The target is a Brevibacillus response regulator with a CheY-like receiver domain and a winged-helix DNA-binding domain; the sequence may cover just one domain.

Target: MNSTVDNMKISLGEDCYLDIEQEVIVKDGMERALSRTMFKVLRYLAEKMGEERTPTELIRRGWGKNSTIQKDALYVVIKRIRERLEDDPSKPQCLVSNYGKGYVLYPRKKKKALSK

Starting antibody Fv, numbered sequentially along each chain: VH: DVQLQESGPSLVKPSQTLSLTCSVTGDSITDHGWSWIRKFPGNRLEYMGYVGYDGSAGYNPSLKSRISITRDTSKNQYYLDLNSVTTEDTATYYCANDSLHYWGQGTLVTVSA VL: DIVLTQSPATLSVTPGNSVSLSCRASQSINMALHWYQQKSHESPRLLIKAALLRQSGIPSRFSGSGSGTDFTLSINSVETEDFGMYFCQQSAGEIYTFGGGTKLEIK

Predicted structure:
Amino acid sequence: MNSTVDNMKISLGEDCYLDIEQEVIVKDGMERALSRTMFKVLRYLAEKMGEERTPTELIRRGWGKNSTIQKDALYVVIKRIRERLEDDPSKPQCLVSNYGKGYVLYPRKKKKALSK
Amino acid sequence: DVQLQESGPSLVKPSQTLSLTCSVTGDSITDHGWSWIRKFPGNRLEYMGYVGYDGSAGYNPSLKSRISITRDTSKNQYYLDLNSVTTEDTATYYCANDSLHYWGQGTLVTVSA
Amino acid sequence: DIVLTQSPATLSVTPGNSVSLSCRASQSINMALHWYQQKSHESPRLLIKAALLRQSGIPSRFSGSGSGTDFTLSINSVETEDFGMYFCQQSAGEIYTFGGGTKLEIK
Repeated sequence: MNSTVDNMKISLGEDCYLDIEQEVIVKDGMERALSRTMFKVLRYLAEKMGEERTPTELIRRGWGKNSTIQKDALYVVIKRIRERLEDDPSKPQCLVSNYGKGYVLYPRKKKKALSK
Repeated sequence: DVQLQESGPSLVKPSQTLSLTCSVTGDSITDHGWSWIRKFPGNRLEYMGYVGYDGSAGYNPSLKSRISITRDTSKNQYYLDLNSVTTEDTATYYCANDSLHYWGQGTLVTVSA
Repeated sequence: DIVLTQSPATLSVTPGNSVSLSCRASQSINMALHWYQQKSHESPRLLIKAALLRQSGIPSRFSGSGSGTDFTLSINSVETEDFGMYFCQQSAGEIYTFGGGTKLEIK
């Protein structure tokens, strides 16, 4: 039995994963579409969660090795990924930027809906 | 795949500058961040600082203006300079990448009169 | 500075038993907590990244849990090669910090 479906999903934390075949985020059971560039960047981050990735690395993954794309284009892509991934895009908890060190992806942790 | 190797003196006198080199092989240091960490006698680890992917640096406030971390991309090396050392700077010094996944073997530096 | 407090300082265990090591942060660091093993005369070895993510080549008896301020490294059925020092490290601040360590030793 080919387990391609299981190998084609990368967990992004609680109730959140990246579907590699469909190029979408599935979050709380809802699909969120990604552009081709958003998908490439997010996949690269997700394959090595917790690892900091420089803007240059992410530009190479999103637009190609010989791209002349500037960091401003990457900033837009990061913002759009956050809009799809984060529970509050204005206060990122998953796709975090560290000044001078780059971007890092952490597993999503759901906030509790009810007191436990 | 990425390998780091510390080099430099094993003995330094008080008030002198401790200078160490980290040689990186298996990848270019360009567009990556690189760190220095030390381990004191008694197993306490201290993150000393980094040189970032853009050549900027950040330093542990406990080291204040005594520390400088620089790089030379043409040699694929980065450096630690720690000024005005005392016997309390005796430690094993490690270089590592910014995620602290790849570490050098460590070099013991003793500060002694 | 983000202070990481590890407990206990020393943990004596008979091989085959399971243990849990604690790391507590002085402020929330979300998932930016990492676990290392260091044996005598060796460099630190990354075991768990981002609180939960066991690294390649690390035995499945190691697992991480927690978020925010309270984190745990669990070792199920300790083996003789597991003895040594264990450190937690945070990457939420610009300047990383390490916990004081837990020594895992044979009982």

All structures and binding effects here are computed, not measured.

Heavy S99D + light M31T is predicted to diminish binding sharply. In the baseline, heavy S99 hydrogen-bonds to target E51, and light M31 lies against target Y106 and P107. The mutant has no reliable pose. An acid near E51 or a shorter side chain beside Y106 could each contribute.

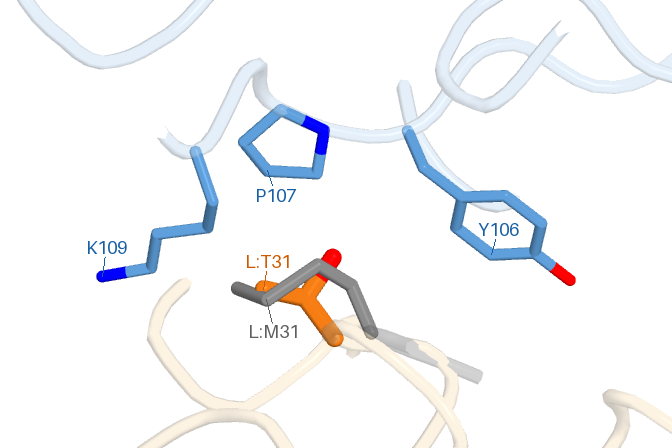
Light M31T beside target Y106, P107 and K109, with the old side chain gray, the new one orange and target residues blue. Here and below, any dashes link polar atoms that lie close in one sampled model; only those that persist from model to model count as bonds in the text.

Heavy S99D + light L53F leaves predicted binding about the same. Heavy D99 gives up the bond to target E51, while light F53 adds target G50 and P107 to the leucine's contact with M49. Light S91 loses its bond to target Y106, and heavy Y53 gains one to target K71. S99D is tolerable here, which casts suspicion on M31T in the previous mutant, although F53 may be compensating.

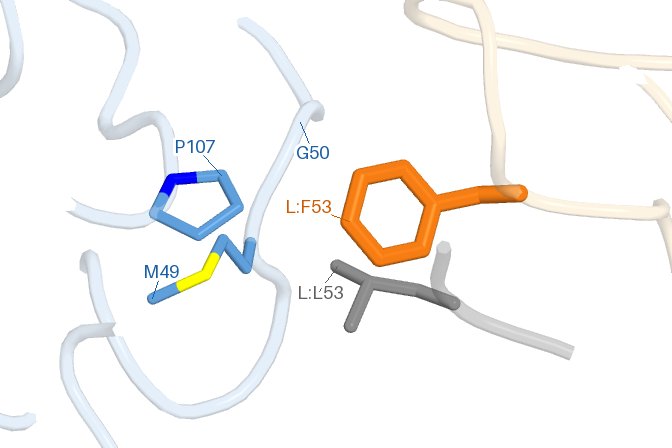
Light L53F with target M49, G50 and P107.

For light N30D + M31L, the predicted effect is strongly negative. Light N30 had hydrogen-bonded to the backbone of target Q93, and no dependable pose remains. Aspartate lacks the amide's donor group, and branched leucine may fit target Y106 and P107 less well than flexible methionine. The two effects cannot be separated.

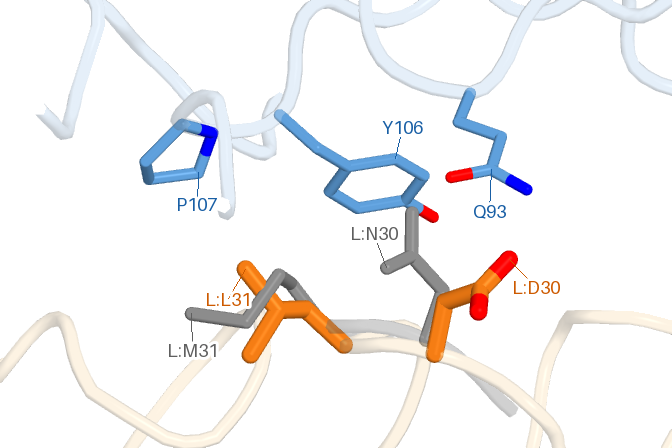
Light N30D + M31L with target Q93, Y106 and P107.

Light L52I is expected to enhance affinity and becomes the baseline. Isoleucine keeps the leucine's contact with target P107, and light A50 and L53 now reach that proline too. Branching closer to the backbone may settle the loop more snugly around the nonpolar ring.

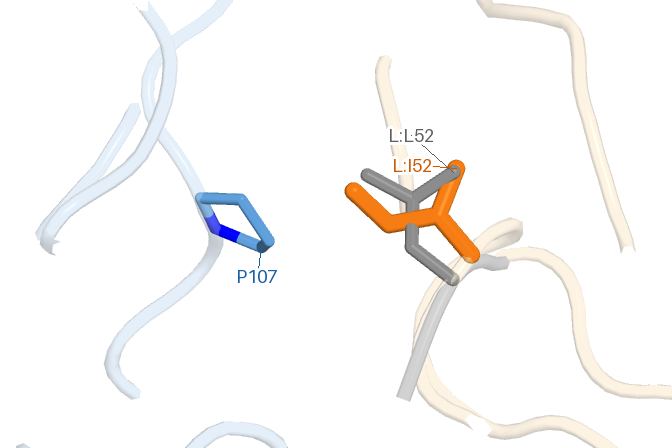
Light L52I with target P107.

Heavy Y53S + D54Q is predicted to diminish binding. Heavy Y53 covers target T54, P55, G100 and K101, with a backbone hydrogen bond to G100; serine retains only T54. Heavy D54 had no persistent contact, and glutamine merely grazes target T56 and K71. Losing the broad aromatic surface is the likelier cause.

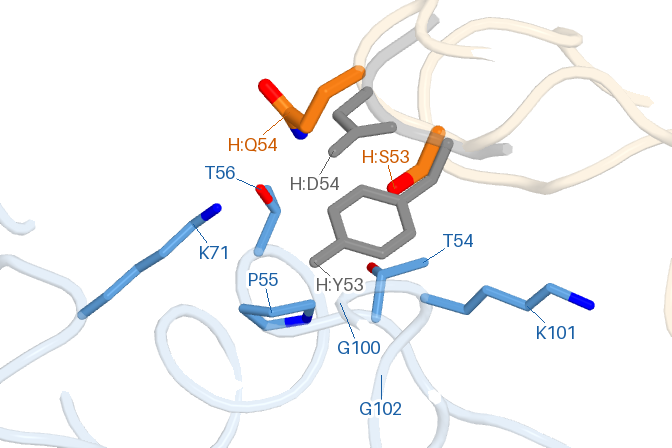
Heavy Y53S + D54Q with target T54, P55, T56, K71, G100, K101 and G102.

Heavy Y50E + light L53T is expected to reduce affinity greatly. Heavy Y50 rested against target K101, but glutamate finds no lasting partner despite its complementary charge. Light T53 only brushes target S11, M49 and P107, the latter two being the leucine's packing partners. The antibody also adopts a different pose, so neither local loss can take the blame alone.

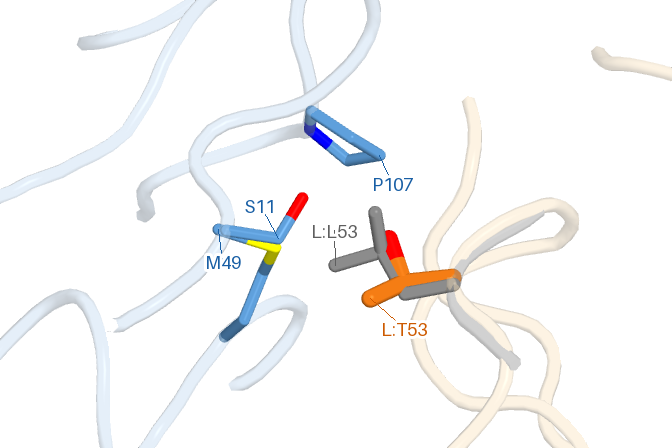
Light L53T with target S11, M49 and P107, the old binder overlaid on the new pose.

Light L53E + E94D has a strongly negative predicted effect. Light L53 had packed against target M49 and P107, and light E94 had made a backbone hydrogen bond with target K101. The mutant cannot be placed with confidence. A carboxylate plausibly suits that nonpolar patch poorly, though the shorter acid at light 94 may also matter.

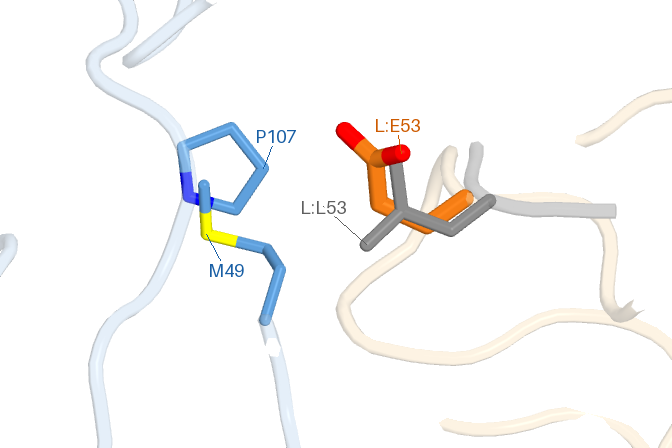
Light L53E with target M49 and P107.

With light K49L + S91N, affinity is expected to fall. Leucine still touches target G50, and asparagine preserves the hydrogen bond to target Y106. The losses lie elsewhere: heavy S99 with target E51, heavy Y53 with target G100, and light S67 with target K109. Removing a positive charge near target E51 may hurt, but the edited residues' contacts do not explain the result.

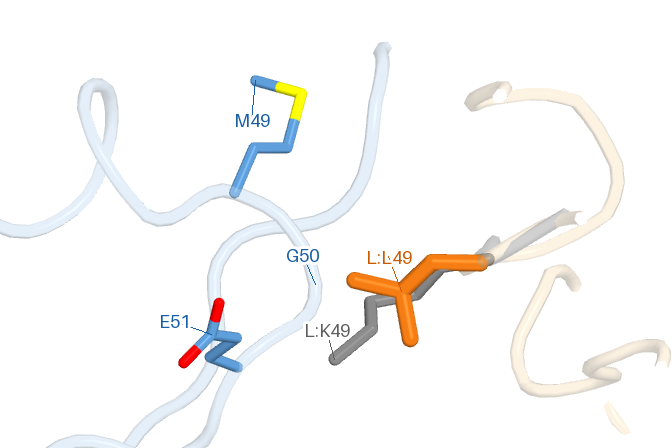
Light K49L with target M49, G50 and E51.

Heavy G52N + H101K is predicted to boost binding, and both edits enter the baseline. Heavy G52 scarcely reached target G100; asparagine hydrogen-bonds to its backbone and lies against target K101. Heavy K101 turns the histidine's glancing contact with target E51 into a salt bridge. Heavy H32 also gains a hydrogen bond to target E57, and heavy S99 switches from target E51 to the E52 backbone. Both edits supply a polar partner where there was little contact, so either could account for the gain.

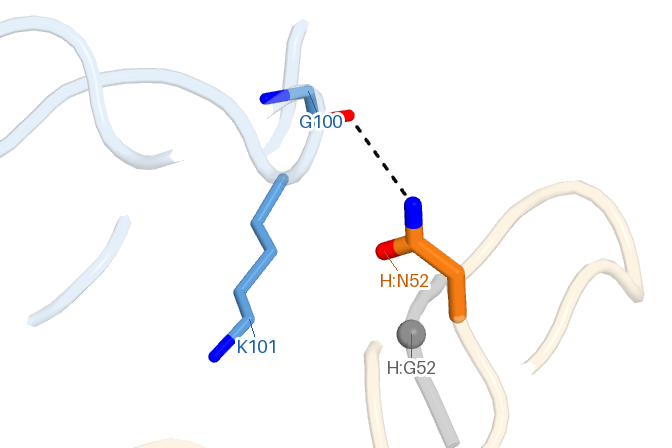
Heavy G52N with target G100 and K101.

Heavy D98S makes no appreciable difference to predicted binding and is not kept. The aspartate sat near the like charge of target E52, and serine hydrogen-bonds to that glutamate instead. The chemistry looks favorable, and the contacts do not explain why no gain follows.

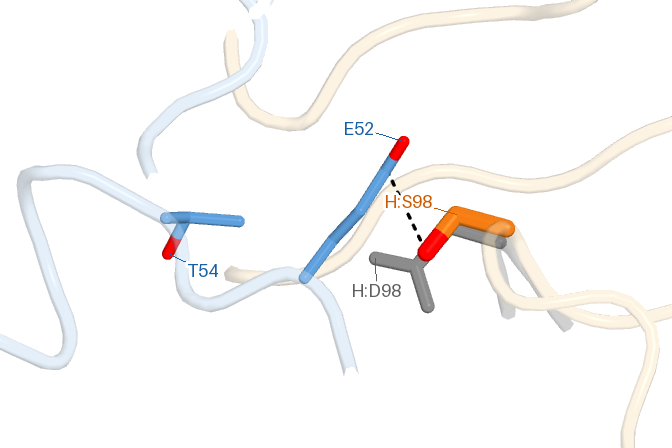
Heavy D98S with target E52 and T54.

Light A50L is expected to reduce affinity severely. The alanine fits against target Y106 and P107, whereas leucine yields no credible pose. Since this is a lone edit between nonpolar residues, crowding is the natural inference: there seems to be little room beyond a methyl group.

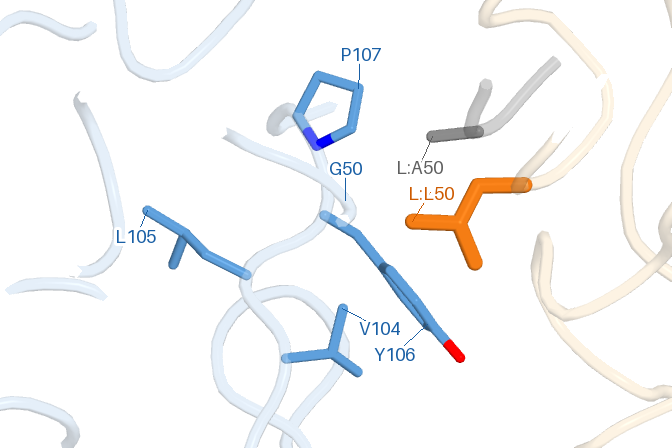
Light A50L with target G50, V104, L105, Y106 and P107.

The predicted effect of light L53F + G93W is roughly neutral. Phenylalanine again adds target G50 to the M49 and P107 contacts, and tryptophan leans on target Y99, which glycine hardly reached. Light K49 gains a salt bridge to target E52, but heavy H32 lets go of target E57. The added aromatic surface may be offset by that loss, and the baseline stands.

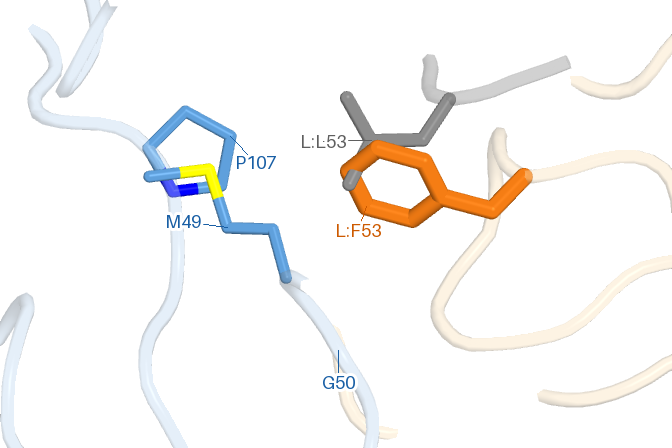
Light L53F with target M49, G50 and P107.

Heavy D98S + light Q55N is predicted to boost binding, and the pair is carried forward. Heavy S98 again replaces repulsion from target E52 with a hydrogen bond. Light 55 has no stable target contact before or after. However, light K49 trades its packing on target G50 for a bond to the M49 backbone and a salt bridge to E51, while light Y96 loses a bond to target E52. Because D98S alone was neutral, Q55N seems to contribute indirectly, perhaps by repositioning light K49, either on its own or together with the serine.

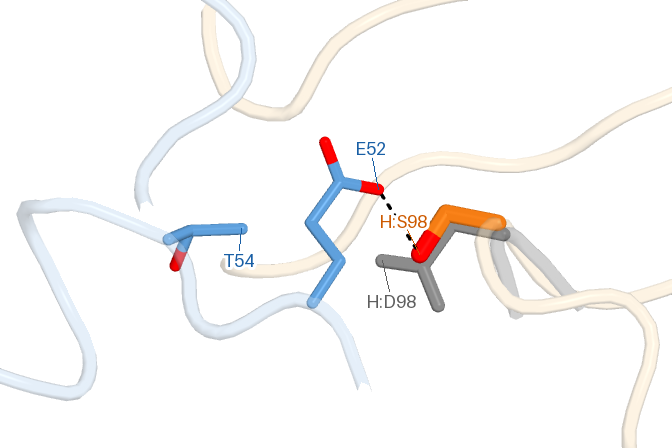
Heavy D98S with target E52 and T54.

Light A50F + S91Y is predicted to diminish binding drastically. Both original side chains are small and meet target Y106, the alanine by packing and the serine through a hydrogen bond. With aromatic rings in their place, no trustworthy pose emerges. This fits the crowding inferred from A50L, though S91Y may add to it.

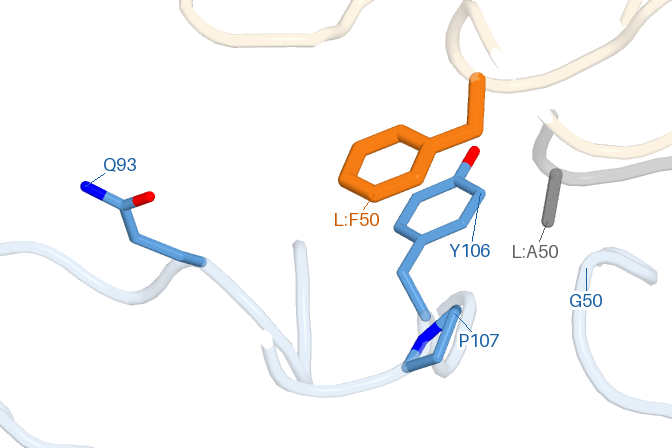
Light A50F with target G50, Q93, Y106 and P107.

Light L53A + S91A leaves expected affinity essentially unchanged and is not adopted. Light A53 loses target M49 and P107, while light A91 gives up the bond to target Y106 and only skims it and N98. New packing of light M31 on target P107 and light H34 on target G50 may compensate. Neither the leucine's bulk nor the serine's hydroxyl appears essential.

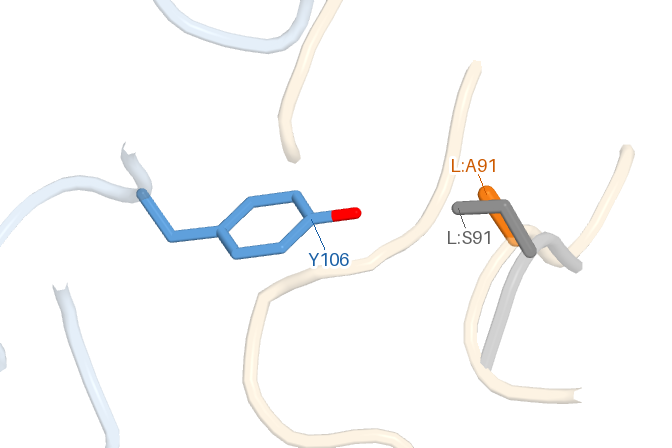
Light S91A with target Y106.

For heavy K101R + light A32R, the predicted effect is negative. Heavy R101 keeps the salt bridge to target E51 but loses the lysine's packing there and approaches the positive target K48. Light R32 retains the alanine's contact with target Y106 and adds a hydrogen bond to target Q93. Repulsion from K48 may outweigh that bond, though the bulk of light R32 could also be costly.

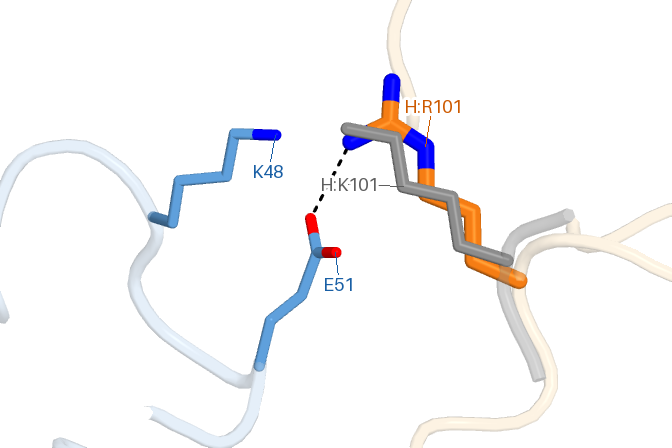
Heavy K101R with target K48 and E51.

The best design carries heavy G52N + D98S + H101K and light L52I + Q55N. It has a confidently modelled interface and is predicted to bind far better than the start.

Final design: VH: DVQLQESGPSLVKPSQTLSLTCSVTGDSITDHGWSWIRKFPGNRLEYMGYVNYDGSAGYNPSLKSRISITRDTSKNQYYLDLNSVTTEDTATYYCANSSLKYWGQGTLVTVSA VL: DIVLTQSPATLSVTPGNSVSLSCRASQSINMALHWYQQKSHESPRLLIKAAILRNSGIPSRFSGSGSGTDFTLSINSVETEDFGMYFCQQSAGEIYTFGGGTKLEIK

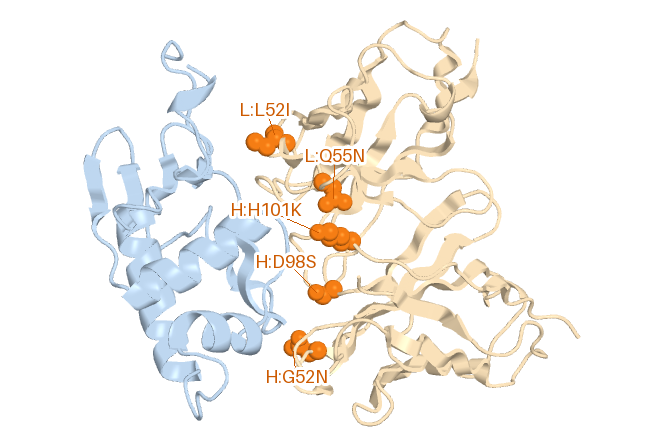
The final complex, with the target pale blue, the binder pale orange and side chains that differ from the start as orange spheres.

The predictions favor positive charges and hydrogen-bond donors at acidic target E51 and E52: lysines at heavy 101 and light 49, and serines at heavy 98 and 99, although the serines are less decisive. Around target T54, P55, G100 and K101, they favor tyrosines at heavy 50 and 53 and asparagine at heavy 52. Heavy D31 and H32, never edited, complete this side by pairing with target R60 and E57.

At target Y106 and P107, the predictions favor a close nonpolar fit, with methionine at light 31, alanine at light 50 and isoleucine at light 52. Light 53 accepts leucine, phenylalanine or alanine in the combinations tried, and light 91 accepts serine or alanine. The clearest thing to avoid is bulk at light 50. Polar or acidic residues at light 53, replacing light M31 or either heavy tyrosine, and arginine at heavy 101 also look unfavorable, though each was tested only alongside another edit.